Stepwise mutation of a minibinder against a DegV-like fatty acid-binding protein

The target is a DegV-like fatty acid-binding protein from Mycoplasmatota, represented by this sequence: MKKLGIIIDSFACITQQQANELGYHLLPLQVEINDQLTKEETINNLKLLEDISVAQTTKTSLPNLGLIEETLTYCARTYEHTIFIGISEHLSSTPKYIDSFSQEHGNIHVIKNNLVGSQIKEAILLAQSVYEQTQDINKVKSALAKFISKCSTYILPATLDHMIKGGRLTGIKKLLLSTIKMVPLLKYEPEGTVSVAALKRTQKGALDKLVEKITDEVKGIKNASYEIICGIDKNINEKLEKITQNLNIINREITPAAIAIHTGPDAVCLTSMPNKEDI

The starting design is a helical minibinder of 92 residues: SIEEVKLVADLGVAAYDALEKDEGLKERYRKLARKIRRENSYGDPANGEEFREIMRAAMKDSLNAKMQRMIDLVASSPEYLKALAELMDLMQ

Computed backbone of the complex, before any changes:
Amino acid sequence: MKKLGIIIDSFACITQQQANELGYHLLPLQVEINDQLTKEETINNLKLLEDISVAQTTKTSLPNLGLIEETLTYCARTYEHTIFIGISEHLSSTPKYIDSFSQEHGNIHVIKNNLVGSQIKEAILLAQSVYEQTQDINKVKSALAKFISKCSTYILPATLDHMIKGGRLTGIKKLLLSTIKMVPLLKYEPEGTVSVAALKRTQKGALDKLVEKITDEVKGIKNASYEIICGIDKNINEKLEKITQNLNIINREITPAAIAIHTGPDAVCLTSMPNKEDI
Amino acid sequence: SIEEVKLVADLGVAAYDALEKDEGLKERYRKLARKIRRENSYGDPANGEEFREIMRAAMKDSLNAKMQRMIDLVASSPEYLKALAELMDLMQ
């Protein structure tokens, strides 16, 4: 029975050690803080977020190109099929770079997605189970598409400044949102973009809207699971915990630095995902 | 311009606050906002007239010369009418 090759990036919210234990190939997104590239692949922790909060400059980039090519070459040679699940093509050129390499081998598959954290881990478990049972990559892709379509991700950032500077907002909407004094709620959209889903006068109003929207989206999913991904602000973290206390929270993570540079180091995120049996 | 966009944002916040106090006007505005966003209704001059009526009724006691100019600026521009409708939809 052949194993499915698994490649992930920082969006999975797992350390190099965890990836090694699971047999996943981790391609960490690169992070620069005050023009210094991070040297620790295992650190997506509170210290990095604190450094980001006081940094004059921060920047993300795709994983080390040599590591990408080495990993893809190894996977293409070792596995009959390999999947990549990570940052969307609308947020990074990583998926496109991997996809162009796959044209030479045909057995590396970039999974189009809008997943983060445990959504990626659960998608991989599903993919591995389907591949073990069927040895059919097309059935893996079909199961993943169904799983992904039932996932939701909402983000309450500290500000829109990082989104605006990064060019993720354009046109007259950019100008309106940059001047308005309201609290934004963001959504990681099915097509892999990030949009403003709501504007509220207060942080409490934004948190209430977040829970309203995500619980509405899981209607029709039996036993939906949730994950909290949070940063350095104890007050907002505590508020999120309180308003989600009756939800089935299966995991809690600290925002990866590669994400926090764009959403802010104190941003909070709530995700939802279906039970594997609902696929 | 940047100054005009700031005025539109300020109007949006003021309009939202005023409409939250009057469910009848709030619903009337929602109907107008839906009409503005449809392609076949986008440039209809009646949209600006309806917008003026709703805003004047909603802001009656807080309506000053500056606010009136902002209402007129938005009412005369299909682009600003659409942008404000989108902004206020997000505030719900």

The site on the target combines a largely hydrophobic helix (Ile172, Lys173, Leu175, Leu176, Leu177 and Thr179), the loop that follows it (Ile180 to Met182) and a strand running from Val196 to Lys200, with Arg201 and Lys209 nearby. All structures, and all judgments of whether a mutation strengthens, weakens or preserves binding, are computed rather than measured.

In the first helix of the starting binder, Val5 rests against target Leu175 and Leu176, Val8 against Leu176 and Val13 against Ile180, while Asp17 forms a salt bridge with Arg201. In the fifth helix, binder Tyr80 and Ala83 meet target Ile172, Leu87 meets Ile180, Leu90 lies along the strand and Met91 touches Met182. The binder ends at Gln92, which makes backbone hydrogen bonds to target Lys200 and Lys209.

Trial 1 changes glutamine 92 to aspartate, and the resulting binder is predicted to match the starting design. Binder Asp92 keeps the hydrogen bond to target Lys200 and loses the one to Lys209. An acidic residue might seem well suited to neighbouring lysines, but the contact runs through the backbone, which probably explains why the side chain matters little. The starting design is retained.

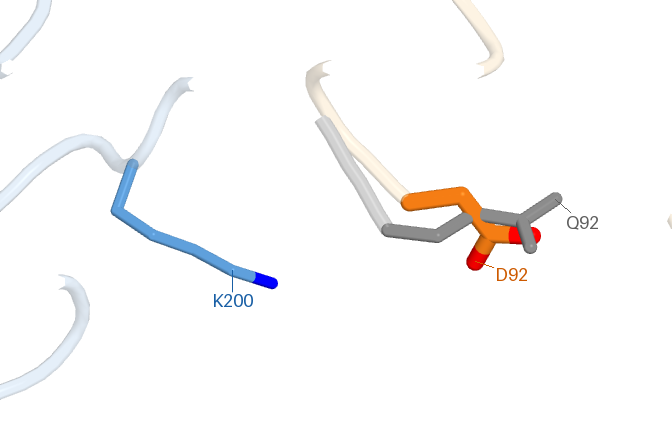
Glutamine 92 to aspartate is shown beside target Lys200, with the old side chain in gray, the new one in orange and the target in blue. Each close-up shows one of several predicted models, with close polar atoms joined by dashes; some don't hold up in repeat predictions, and the text doesn't count them.

Trial 2 changes methionine 91 to serine. Taken alone, this mutation is expected to make the binder hold the target less tightly than the starting design does. Binder Met91 lies against target Met182, whereas the serine variant cannot be placed reliably on the target. A short, polar side chain probably cannot replace the nonpolar surface of methionine, and Met91 stays.

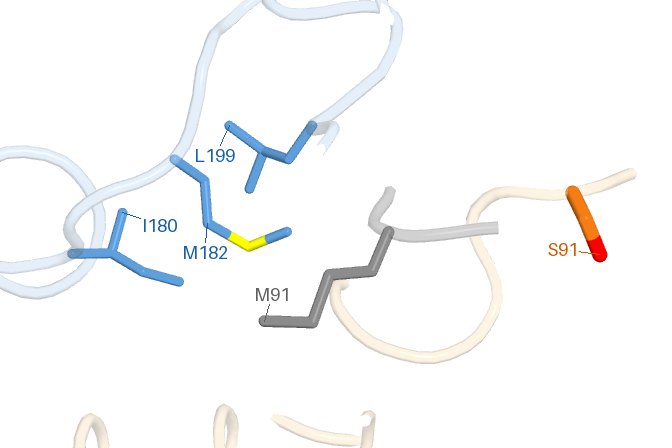
Methionine 91 to serine is shown with target Ile180, Met182 and Leu199, with the variant laid onto the earlier design's pose.

Trial 3 combines lysine 6 to glutamine with leucine 90 to threonine. Against the target, the pair makes for a far worse predicted binder. Beforehand, binder Lys6 only grazes target Thr179, while Leu90 contacts Val196, Ala197, Ala198 and Leu199 and shares a main-chain hydrogen bond with Leu199. The variant has no dependable binding geometry. Putting a smaller, more polar residue against the strand is the likelier cause, although the mutations are not tested separately. Neither is kept.

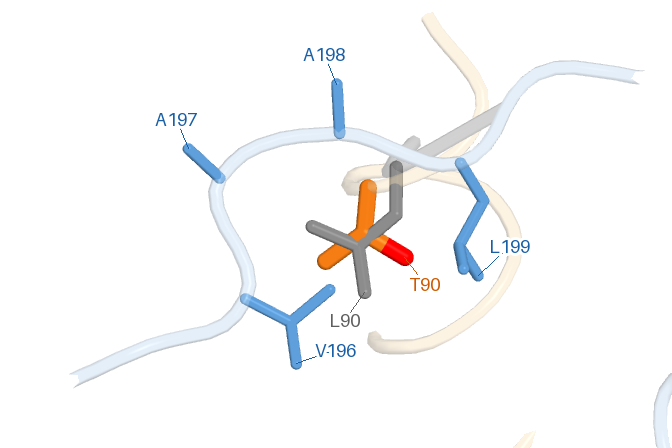
Leucine 90 to threonine is shown with target Val196, Ala197, Ala198 and Leu199.

Trial 4 combines isoleucine 2 to leucine with glycine 12 to methionine. In this variant, predicted recognition of the target is improved over the starting design. Neither original residue has a consistent contact, but binder Leu2 now brushes target Leu175, and Met12 reaches Leu176 and Ile180. Elsewhere, binder Tyr16 gains contact with target Arg201, Leu87 shifts from Ile180 to Lys173 and Leu176, and Ala83 leaves Ile172. Methionine plausibly covers hydrophobic surface that glycine leaves bare, but the gain belongs to the pair, and both mutations are carried forward.

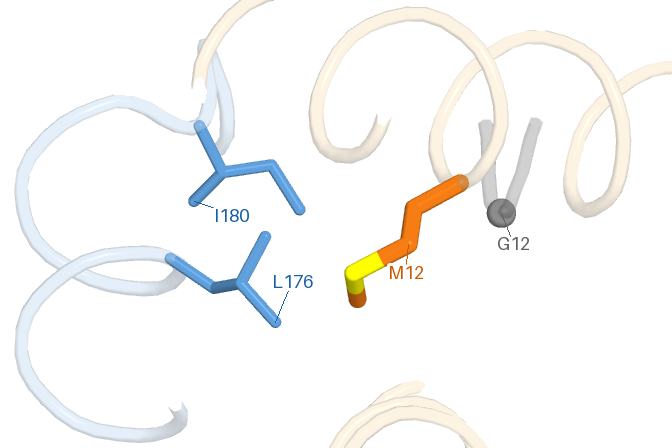
Glycine 12 to methionine is shown with target Leu176 and Ile180.

Trial 5 returns leucine 2 to isoleucine and changes valine 13 to glutamate. The binder with these mutations is predicted to underperform the best design so far. Binder Leu2 has only a glancing contact with target Leu175, and Val13 sits against Ile180; where their replacements lie is uncertain. A carboxylate is costly to strip of water beside an isoleucine, which may explain the loss, though the reversion could also contribute. Both mutations are discarded.

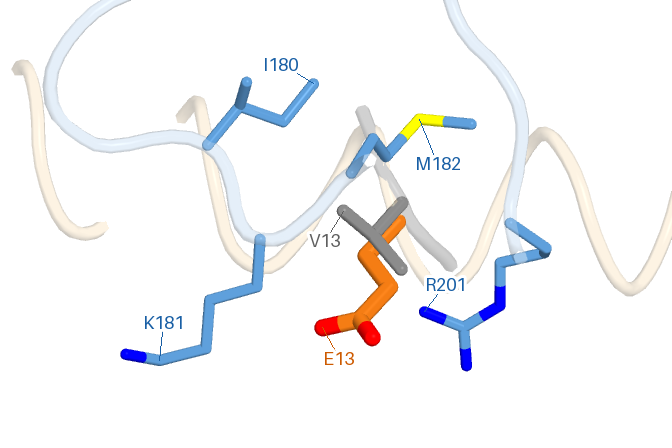
Valine 13 to glutamate is shown with target Ile180, Lys181, Met182 and Arg201, with the variant superimposed on the earlier design's pose.

Trial 6 pairs aspartate 17 to glutamate with leucine 87 to tryptophan. This variant is expected to bind far less tightly than the best design so far. In that design, binder Asp17 forms the salt bridge with target Arg201, and Leu87 fits against Lys173 and Leu176. No trustworthy arrangement emerges for the variant. The indole ring may be too bulky for the space beside the target helix, and the longer glutamate may misplace its charge, but these effects cannot be separated. Neither mutation is retained.

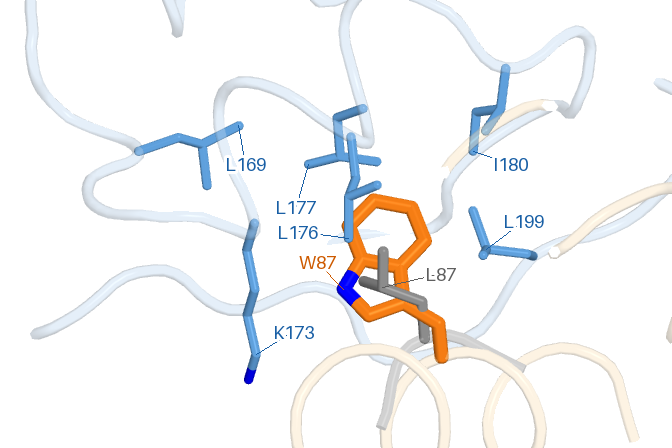
Leucine 87 to tryptophan is shown with target Leu169, Lys173, Leu176, Leu177, Ile180 and Leu199.

Trial 7 changes glutamate 86 to glycine, which makes for a far worse binder in the prediction. Binder Glu86 both lies against target Lys173 and forms a salt bridge with it, whereas the glycine variant has no well-defined position on the target. Glycine removes the charge and the contact surface, and it also tends to destabilize helices, so any of these could contribute. Glu86 stays.

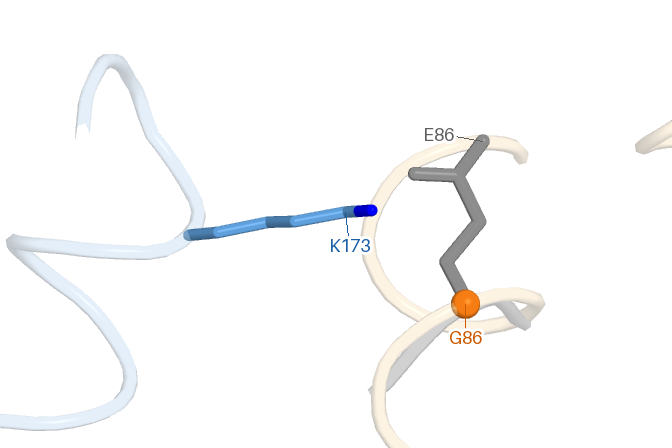
Glutamate 86 to glycine is shown with target Lys173.

Trial 8 changes alanine 83 to valine. Modelled recognition of the target is poorer than in the best design so far. Binder residue 83 touches target Lys173 in both versions, but with valine present, binder Glu86 no longer packs against that lysine. The branched side chain may crowd its neighbour a helical turn away, and valine also suits a helix less well than alanine. Ala83 is retained.

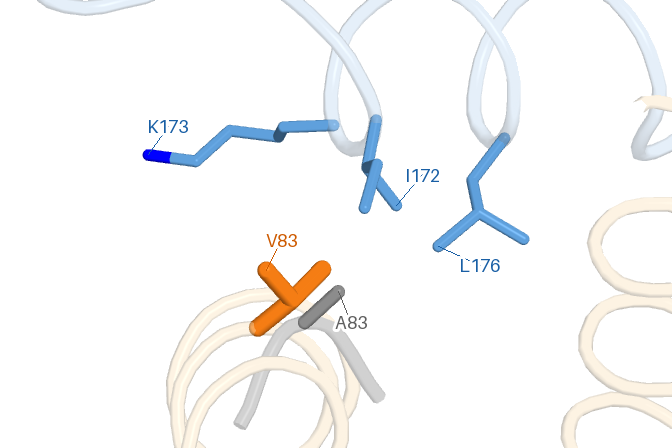
Alanine 83 to valine is shown with target Ile172, Lys173 and Leu176.

Trial 9 changes leucine 87 to isoleucine, and this binder is predicted to outbind the best design so far. Binder Ile87 preserves the contacts with target Lys173 and Leu176 and adds Leu177, while binder Tyr80 gains contact with Leu176. Because leucine and isoleucine are the same size and similarly hydrophobic, the benefit probably comes from a shape that fits the target helix more closely. The mutation is carried forward.

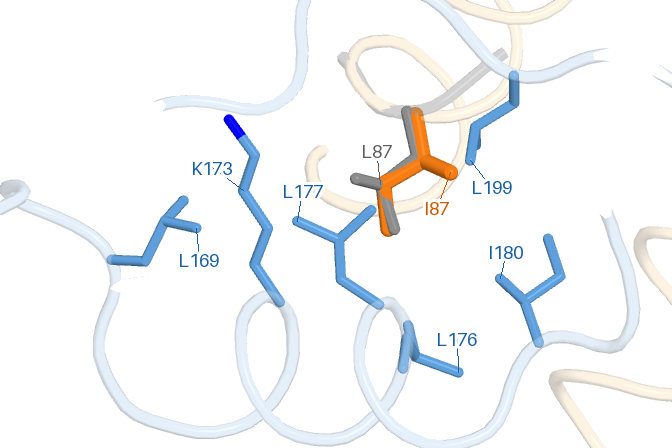
Leucine 87 to isoleucine is shown with target Leu169, Lys173, Leu176, Leu177, Ile180 and Leu199.

Trial 10 changes tyrosine 16 to histidine. On its own, this mutation is expected to give tighter binding than the best design so far. Binder Tyr16 leans on target Arg201, whereas His16 makes no persistent contact with the target in this model. The contacts therefore do not explain the gain. His16 is carried forward.

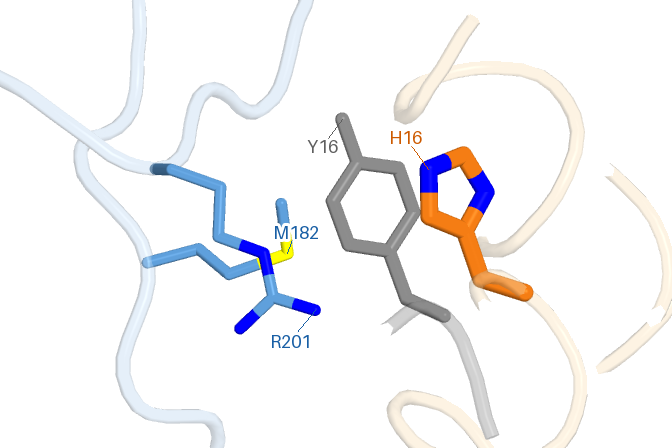
Tyrosine 16 to histidine is shown with target Met182 and Arg201.

Trial 11 combines glutamate 27 to alanine with glutamine 92 to aspartate. Together they leave predicted binding essentially unchanged. Binder position 27, in the second helix, has no lasting target contact as either residue, and position 92 keeps its backbone hydrogen bond to target Lys200. This agrees with the neutral result for Asp92 in trial 1. Neither mutation is adopted.

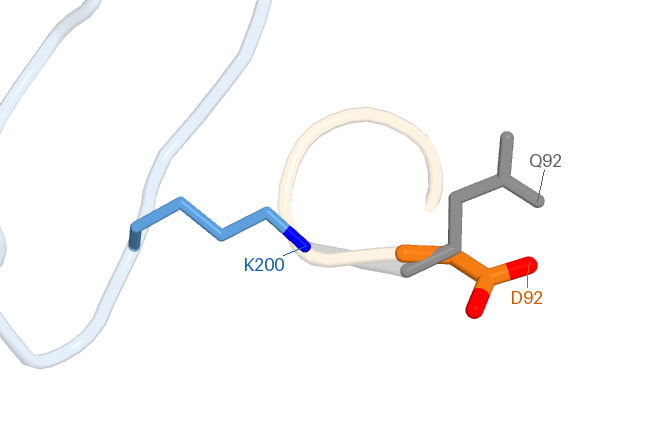
Glutamine 92 to aspartate is shown with target Lys200.

Trial 12 changes leucine 90 to isoleucine. Computed recognition of the target is far poorer than in the best design so far. Binder Ile90 still contacts target Val196, Ala197 and Leu199 and keeps the main-chain hydrogen bond, but it loses Ala198. That is a small visible change for so large an effect. Isoleucine, like the threonine of trial 3, branches next to the backbone, which may hinder a close fit to the strand. The exchange favored at position 87 is thus disfavored here, and Leu90 stays.

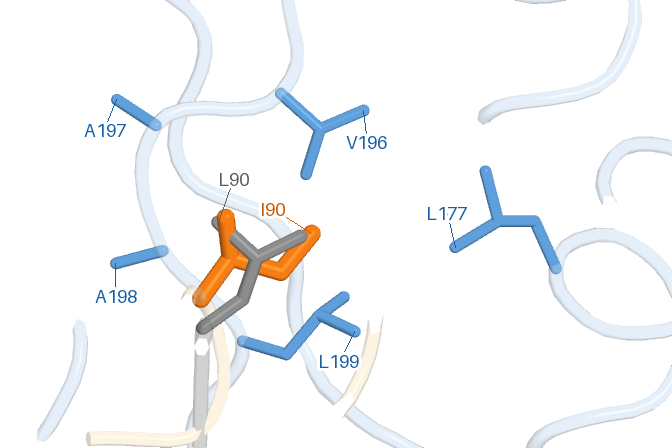
Leucine 90 to isoleucine is shown with target Leu177, Val196, Ala197, Ala198 and Leu199.

Trial 13 changes aspartate 89 to alanine, and the binder is predicted to match the best design so far. Although it adjoins Leu90 in the binder's fifth helix, position 89 does not consistently engage the target before or after, which probably accounts for its tolerance. Contact between binder Met12 and target Ile180, seen in trial 4 and since lapsed, reappears without a clear benefit. Asp89 is retained.

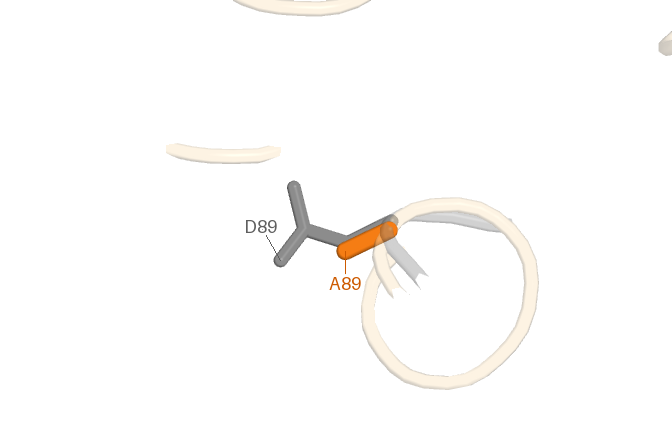
Aspartate 89 to alanine is shown, with no target residue close enough to be drawn.

Trial 14 changes methionine 91 to glutamine. Taken alone, this mutation is expected to leave binding far weaker than in the best design so far. Binder Met91 by now nestles among target Ile180, Met182 and Leu199, and the glutamine variant cannot be positioned with any certainty. Glutamine has roughly the reach of methionine but ends in a polar amide. Together with the serine result, this suggests that the position needs hydrophobic character and that length is not enough. Met91 stays.

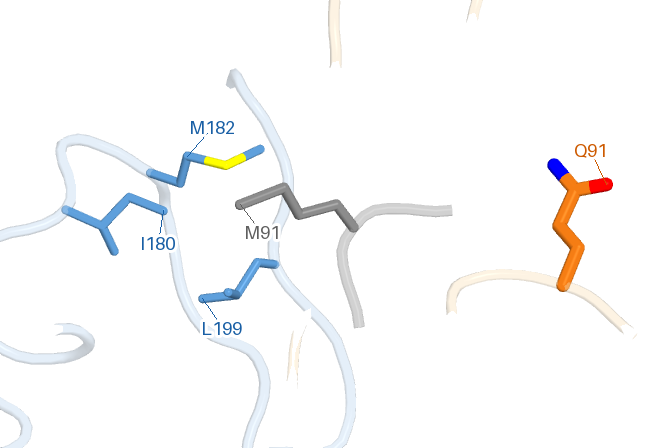
Methionine 91 to glutamine is shown with target Ile180, Met182 and Leu199, with the variant overlaid on the earlier design's pose.

Trial 15 changes alanine 85 to valine, which makes for a better predicted binder. Neither residue at this position in the fifth helix holds a stable contact with the target. In the first helix, however, binder Met12 regains target Ile180 and His16 comes to rest against Arg201. Valine may act indirectly by adjusting how the binder's helices sit, although the Met12 contact also returns in trial 13 without a gain. The mutation is kept.

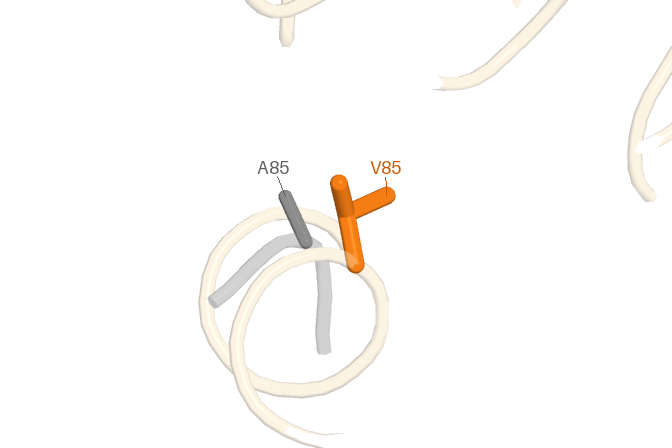
Alanine 85 to valine is shown, with no target residue near enough to be drawn.

The design from trial 15 is the best overall. It has a confidently modelled interface and is predicted to bind far better than the starting design. It carries isoleucine 2 to leucine, glycine 12 to methionine, tyrosine 16 to histidine, alanine 85 to valine and leucine 87 to isoleucine.

Its sequence is: SLEEVKLVADLMVAAHDALEKDEGLKERYRKLARKIRRENSYGDPANGEEFREIMRAAMKDSLNAKMQRMIDLVASSPEYLKALVEIMDLMQ

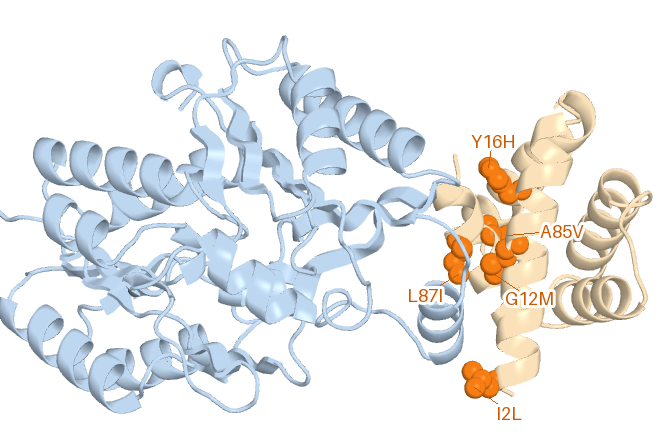
The whole final complex is shown with the target in pale blue, the binder in pale orange and the side chains that differ from the start as orange spheres.

For this target, the predictions favor a closely fitted hydrophobic face built from the binder's first and fifth helices. Binder Val5, Val8, Ala9, Met12 and Val13 cover the target helix and loop, joined by Tyr80 on target Ile172 and Leu176. The clearest preferences are for isoleucine at binder position 87 against the target helix, leucine at 90 along the strand, and methionine at 91 against Met182 and Leu199. Acidic residues complement this face, with binder Glu86 paired with target Lys173 and Asp17 with Arg201, although only Glu86 is tested alone. The predictions also favor a small alanine at 83 and, for less evident reasons, histidine at 16 and valine at 85, while positions 27, 89 and 92 tolerate the mutations tried. They argue against polar residues at 91, glycine at 86 and branching next to the backbone at 83 or 90. On the weaker evidence of paired mutations, they also discourage a negative charge at 13 and a bulky aromatic ring at 87.